How does a small protein hold on to a surface that is part bare backbone, part hydrocarbon and part charge? That is the problem posed by this site on the bacterial N-alpha-acetyltransferase RimI, where the edge of a strand lies beside a helix bearing both acidic and basic side chains. Every structure and every effect on binding that we will discuss is a computed estimate, plausible but unmeasured.

Here is the target: MTASSIDIRRLTAADGALYRDIRLEALRASPEAFASAFEIESVRPIAWFAERLERASVLGAFSGGELAGIVGLVIGEGPKRQHKGMLVGMYVRSAARRAHVGRRLVDAALELAAQSVELVQLGVTKGNAPALRLYRSVGFVEYGLERHALKVDGRYHDEILMEKDLAGV

And here is the starting minibinder, 72 residues long: MKKILYFTVLRFPNKKGELVFTLTIYYVEEGESEEDEKKIKIPFKSLDEVKKYVKENYGYELPDENKSSVKQ

Folding the sequences together gives this model.
Amino acid sequence: MTASSIDIRRLTAADGALYRDIRLEALRASPEAFASAFEIESVRPIAWFAERLERASVLGAFSGGELAGIVGLVIGEGPKRQHKGMLVGMYVRSAARRAHVGRRLVDAALELAAQSVELVQLGVTKGNAPALRLYRSVGFVEYGLERHALKVDGRYHDEILMEKDLAGV
Amino acid sequence: MKKILYFTVLRFPNKKGELVFTLTIYYVEEGESEEDEKKIKIPFKSLDEVKKYVKENYGYELPDENKSSVKQ
């Protein structure tokens, strides 16, 4: 028996300290992958992160009782955009990568998105081959490139724009 | 013959606001690679029902959420 289990749930205010820890870890490890910055968020108290979790849909994947990865889902606002969702803030701790936590987390996020939207979009830093492979494996396709999406330490980083149509699933 | 790879339990409200515990079973068919994985999704009303189903049908003891550490 080689199966393992992963508990996936929405993070709430009670998870503020856990969320702060993994979010700051992500911002430090991959600054080109996130629009926000470690130096801005690292000075915020746990309460700031807890409040953010109450306003946003952030899923957490727990492996062996430990938080191993996160992803956010943002639904488009208003009647012209509410058919679309965006995956944001995706991060998986390195210790959890062998257990395919990232794929399970995206799969769960897509399941929830399918309740509300017809199309899910995301951006991937150009050159992030592991992320590109993951998103392709769950059915995302490229539709564009955002030049100079982020500027980090004087360097520009392009983003590959990807999408998955949920209407035909 | 199916080879089970992973279980996930997603707990999230459905469209009616009712909390649902969706079990996803990830597996591969005999002779296929793990990249060709397939999945089965089964909704339950409680974690206890999920644990019972997995134990009875696959012999797996899923962890109790109440015993999970969510501390830093």

The binder's first strand pairs with the target's backbone at S4, I6 and I8, while its side chains reach toward the target helix from R103 to Q115. Each round edits the best design so far, which we call the incumbent.

We begin with Y6H, on that first strand, where the tyrosine rests against the target's A99, H100 and R104. The edit is computed to be neutral, so the incumbent stays. Histidine makes hydrogen bonds to target S4, H100 and R104, but binder L5 loses its backbone bond to S4. The gains and losses may cancel.

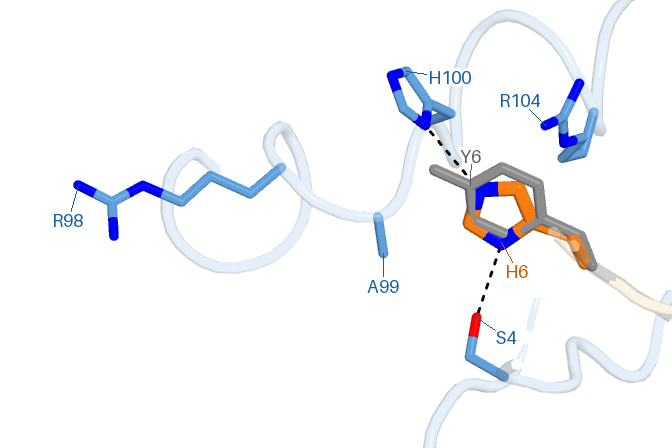
Y6H beside target S4, A99, H100 and R104, with the old side chain gray, the new one orange and target residues blue. Each close-up shows one of several predicted models, with close polar atoms joined by dashes; a bond that most other predictions lack is treated as absent in the text.

Round two combines F7Y and Q72Y. The first-strand phenylalanine touches target A3 and S5 and pairs with the backbone of S4 and I6; the terminal glutamine has no lasting partner. The computed result is a tie. Tyrosine repeats the phenylalanine's contacts and the terminus stays free, although binder Y60 slips off target A3.

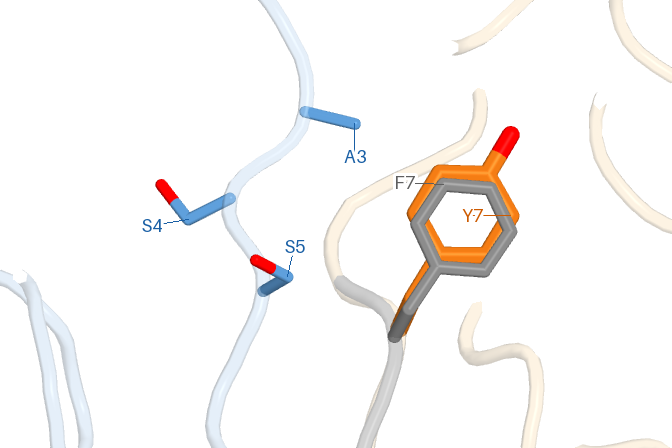
F7Y with target A3, S4 and S5.

In round three we have T22Y, on the second strand, and P63T, in a loop. The old residues just graze target E111 and S5, respectively. This pair is computed to be unfavorable. No reliable bound arrangement emerges, so we cannot blame either edit.

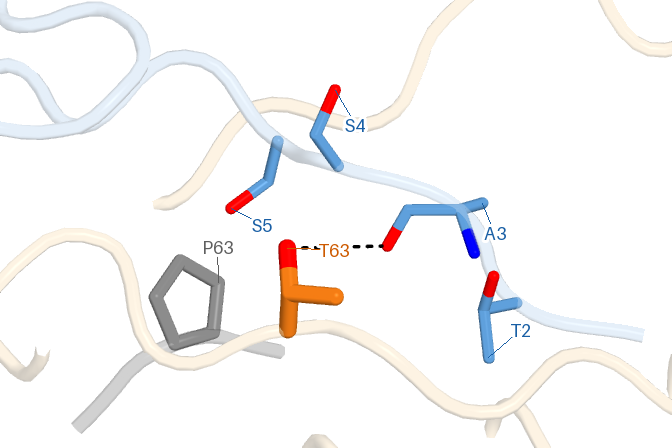
P63T near target residues T2 through S5.

Round four, F7H, replaces the ring lying against target A3 and S5. The prediction is unfavorable, and the binder's placement becomes uncertain. Since tyrosine is tolerated here, perhaps the smaller, more polar histidine supplies too little nonpolar surface.

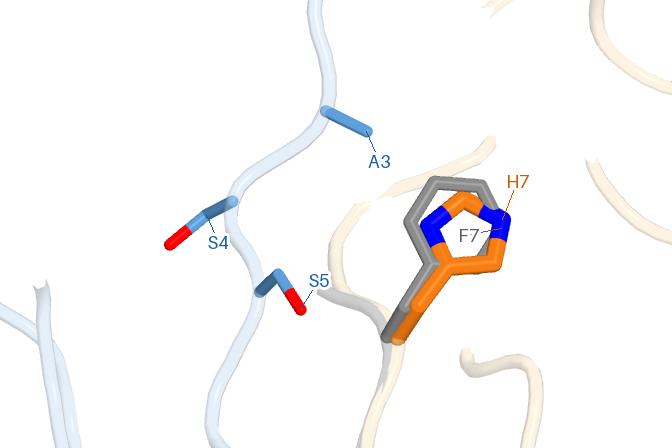
F7H with target A3, S4 and S5.

Round five brings T8F and K39H. The first-strand threonine sits among target I6, I8 and R104, and the third-strand lysine forms a salt bridge with target D107. Together the edits are computed to be unfavorable, leaving no trustworthy complex to inspect. Crowding by the ring and loss of the charge pair are both possible causes.

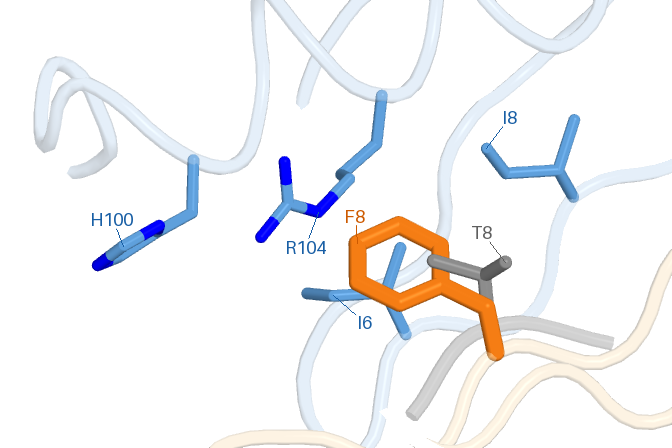
T8F among target I6, I8, H100 and R104.

For round six, F7Y comes with V9L. Between them, the old residues bond to the target's backbone at S4, I6 and I8. The combination comes out unfavorable in the calculation, with no dependable pose. Round two points suspicion toward leucine, which favors strands less than valine does, but V9L is not tested alone.

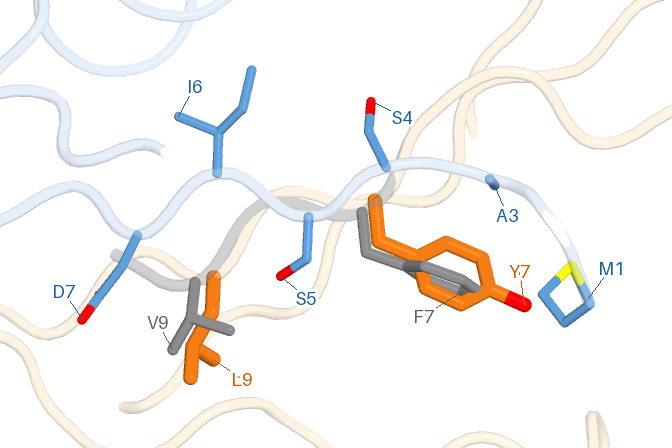
F7Y and V9L along target residues A3 through D7.

Round seven makes two second-strand edits, T22L and Y26A. The threonine only brushes target E111, whereas the tyrosine lies against target R104 and D107 and hydrogen-bonds to the latter. The pair is computed to be strongly favorable, and both edits enter the incumbent. Leucine settles against E111, and alanine makes no steady contact. Binder F7 and T8 gain hydrogen bonds to target R104, and binder F12 reaches target Q115, while some other first-strand contacts go. Leucine may cover the glutamate's hydrocarbon stem, or removing the tyrosine may let the arginine resettle. We cannot divide the credit.

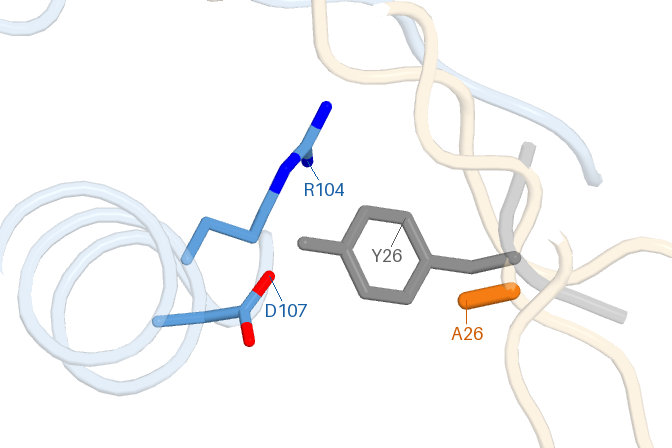
Y26A opposite target R104 and D107.

Round eight tries K3E and Y6W on the first strand. The lysine has no regular partner, and the tyrosine now touches target H100 and R104. The computed effect is unfavorable. Glutamate finds no partner either, and tryptophan keeps only R104, so its larger ring may fit poorly, though the two edits are not separated.

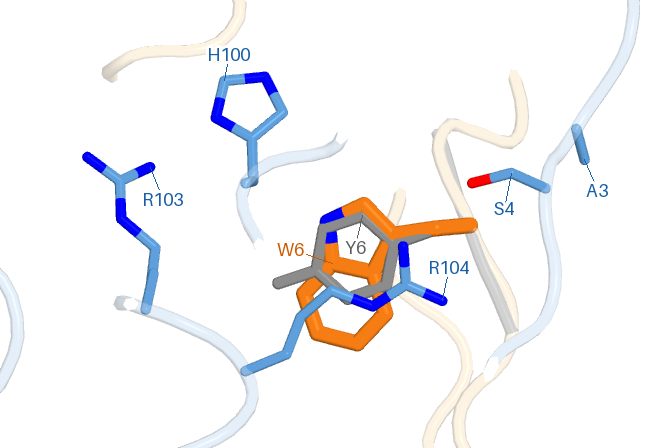
Y6W near target H100, R103 and R104.

Round nine is P63S, at the loop proline that skims target S5. Predicted binding is about the same. Serine leaves the interface and binder L10 picks up target L112, suggesting that the proline is dispensable.

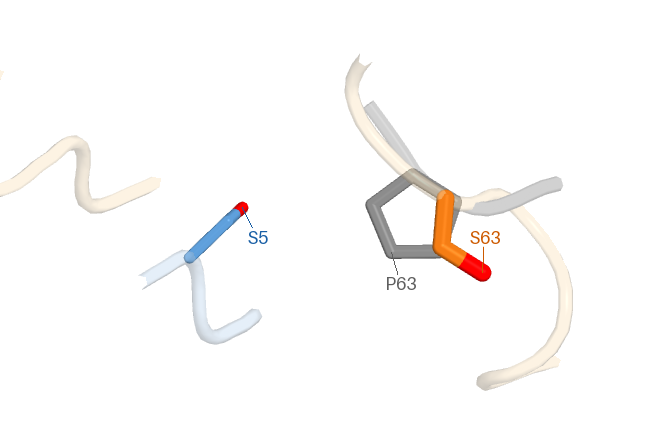
P63S beside target S5.

In round ten, F7Y accompanies S68D. The phenylalanine touches target A3, with backbone hydrogen bonds to S4, I6 and R104, and the loop serine scarcely reaches target G65. These edits are computed to be neutral. Tyrosine preserves the phenylalanine's contacts, aspartate holds nothing, and binder Y60 again loses target A3.

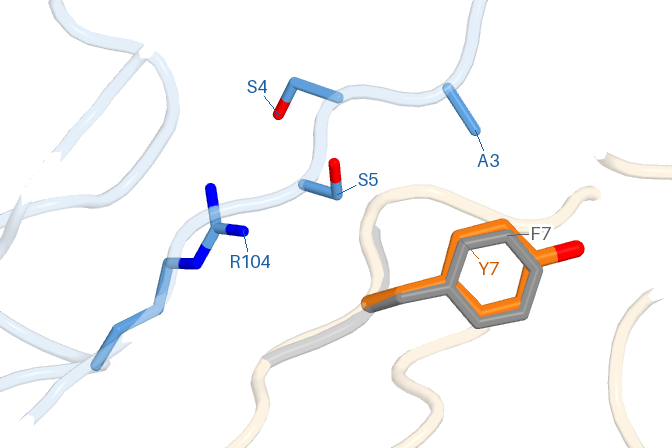
F7Y with target A3, S4, S5 and R104.

Round eleven pairs K39S, at the lysine bridging to target D107, with S69K, at a loop serine off the interface. The calculation shows little change, and we keep the round-seven incumbent. Neither new residue engages the target. The lost salt bridge may be worth little, as is common where water competes for the charges.

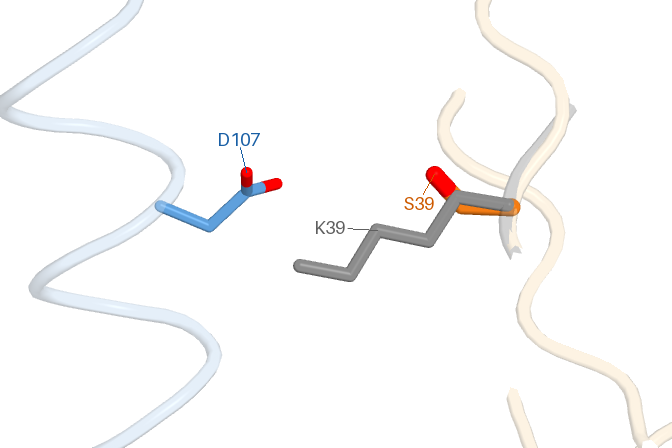
K39S opposite target D107.

Round twelve is Y6D, replacing the ring against target H100 and R104. This is computed to be favorable, and the incumbent takes it on. Aspartate forms a salt bridge with R104, as does binder E37, and binder T8 nestles against target I6 and R104. The hydrogen bonds to R104 gained in round seven disappear. With histidine neutral and tryptophan part of an unfavorable pair, the likely lesson is that a complementary charge serves this spot better than a ring.

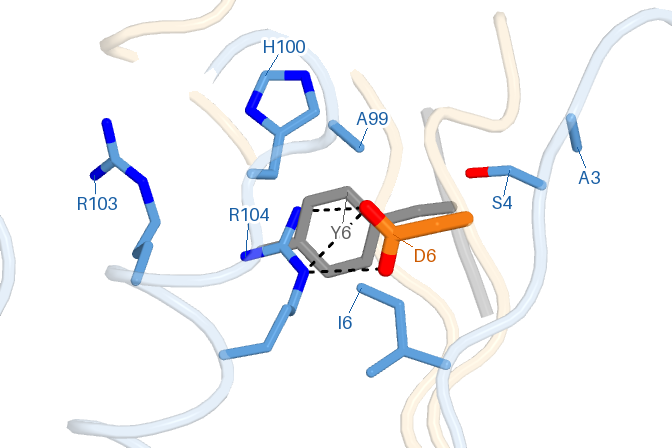
Y6D near target H100, R103 and R104.

In round thirteen, E65D shortens a loop residue in marginal contact with target D7. It is computed to make no real difference. The contact remains marginal, and the charge is the same.

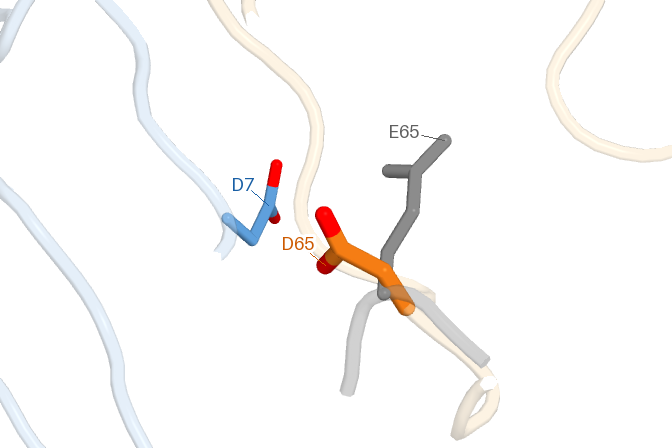
E65D near target D7.

Round fourteen joins I4Y and S68K. The first-strand isoleucine leans on target M1 and A3, while the serine grazes target G65 and E66. Again the prediction is level with the incumbent. Tyrosine only brushes A3 and lysine stays as peripheral as serine, so close packing at these margins seems optional.

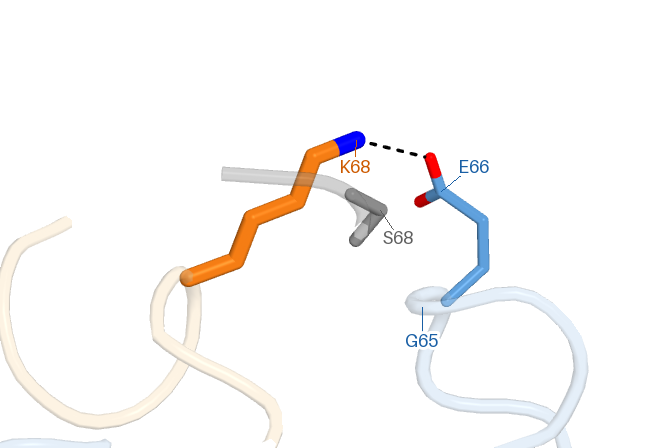
S68K near target G65 and E66, with the old binder laid onto the new pose.

Round fifteen tests R11F and K39H. The first-strand arginine forms a salt bridge with target D7, touches R9 and pairs with the backbone of I8; the lysine bridges to target D107. The outcome is computed to be unfavorable. Phenylalanine keeps the backbone bond and lies against D7 and R9, histidine hardly reaches target R104 and D107, and both bridges vanish. Because round eleven tolerates losing the lysine, the arginine may matter more, but histidine could carry its own cost.

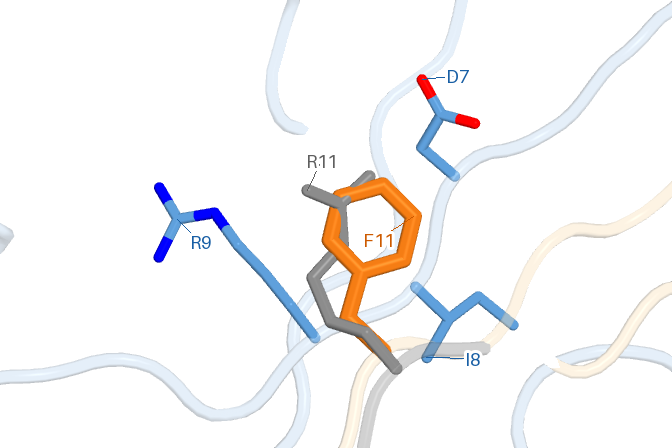
R11F with target D7, I8 and R9.

Round sixteen takes F7Y alone, where phenylalanine touches target A3 and pairs with S4 and I6. The edit is computed to be neutral and is not retained. Its contacts are identical, so the hydroxyl apparently adds nothing.

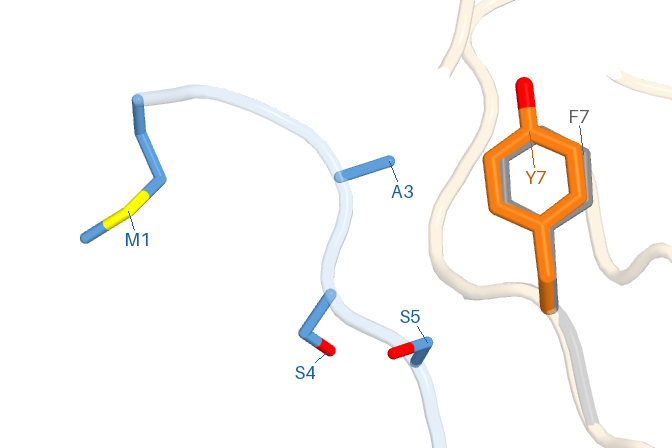
F7Y with target M1, A3, S4 and S5.

The best design is therefore the round-twelve incumbent, carrying Y6D, T22L and Y26A, and it is computed to be far more favorable than the start.

Here is its sequence: MKKILDFTVLRFPNKKGELVFLLTIAYVEEGESEEDEKKIKIPFKSLDEVKKYVKENYGYELPDENKSSVKQ

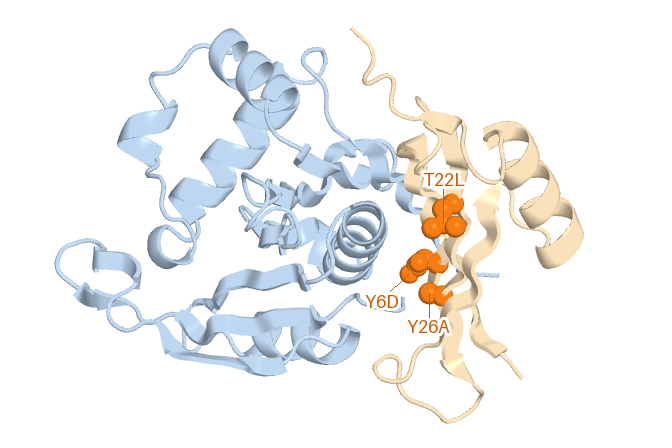
The final complex, with the target pale blue, the binder pale orange and the side chains changed by Y6D, T22L and Y26A as orange spheres.

So what does this target want? The predictions favor a binder strand whose positions 7, 9 and 11 pair with the target's backbone at S4, I6 and I8. Along that strand, they favor aspartate at 6 facing target R104, and phenylalanine or tyrosine at 7. The best design also keeps compact, branched residues at 8 and 9, an arginine at 11 for target D7, and nonpolar L10 and F12 against the target helix. On the binder's second strand, leucine at 22 and alanine at 26 are favored as a pair. Binder E37, K39 and K41 complement the helix's charges, although the bridge from K39 appears expendable.

The predictions argue against histidine at binder position 7. Less certainly, because these come from paired edits, they discourage tryptophan at 6, added bulk at 8 or 9, tyrosine at 22, and phenylalanine at 11 together with histidine at 39.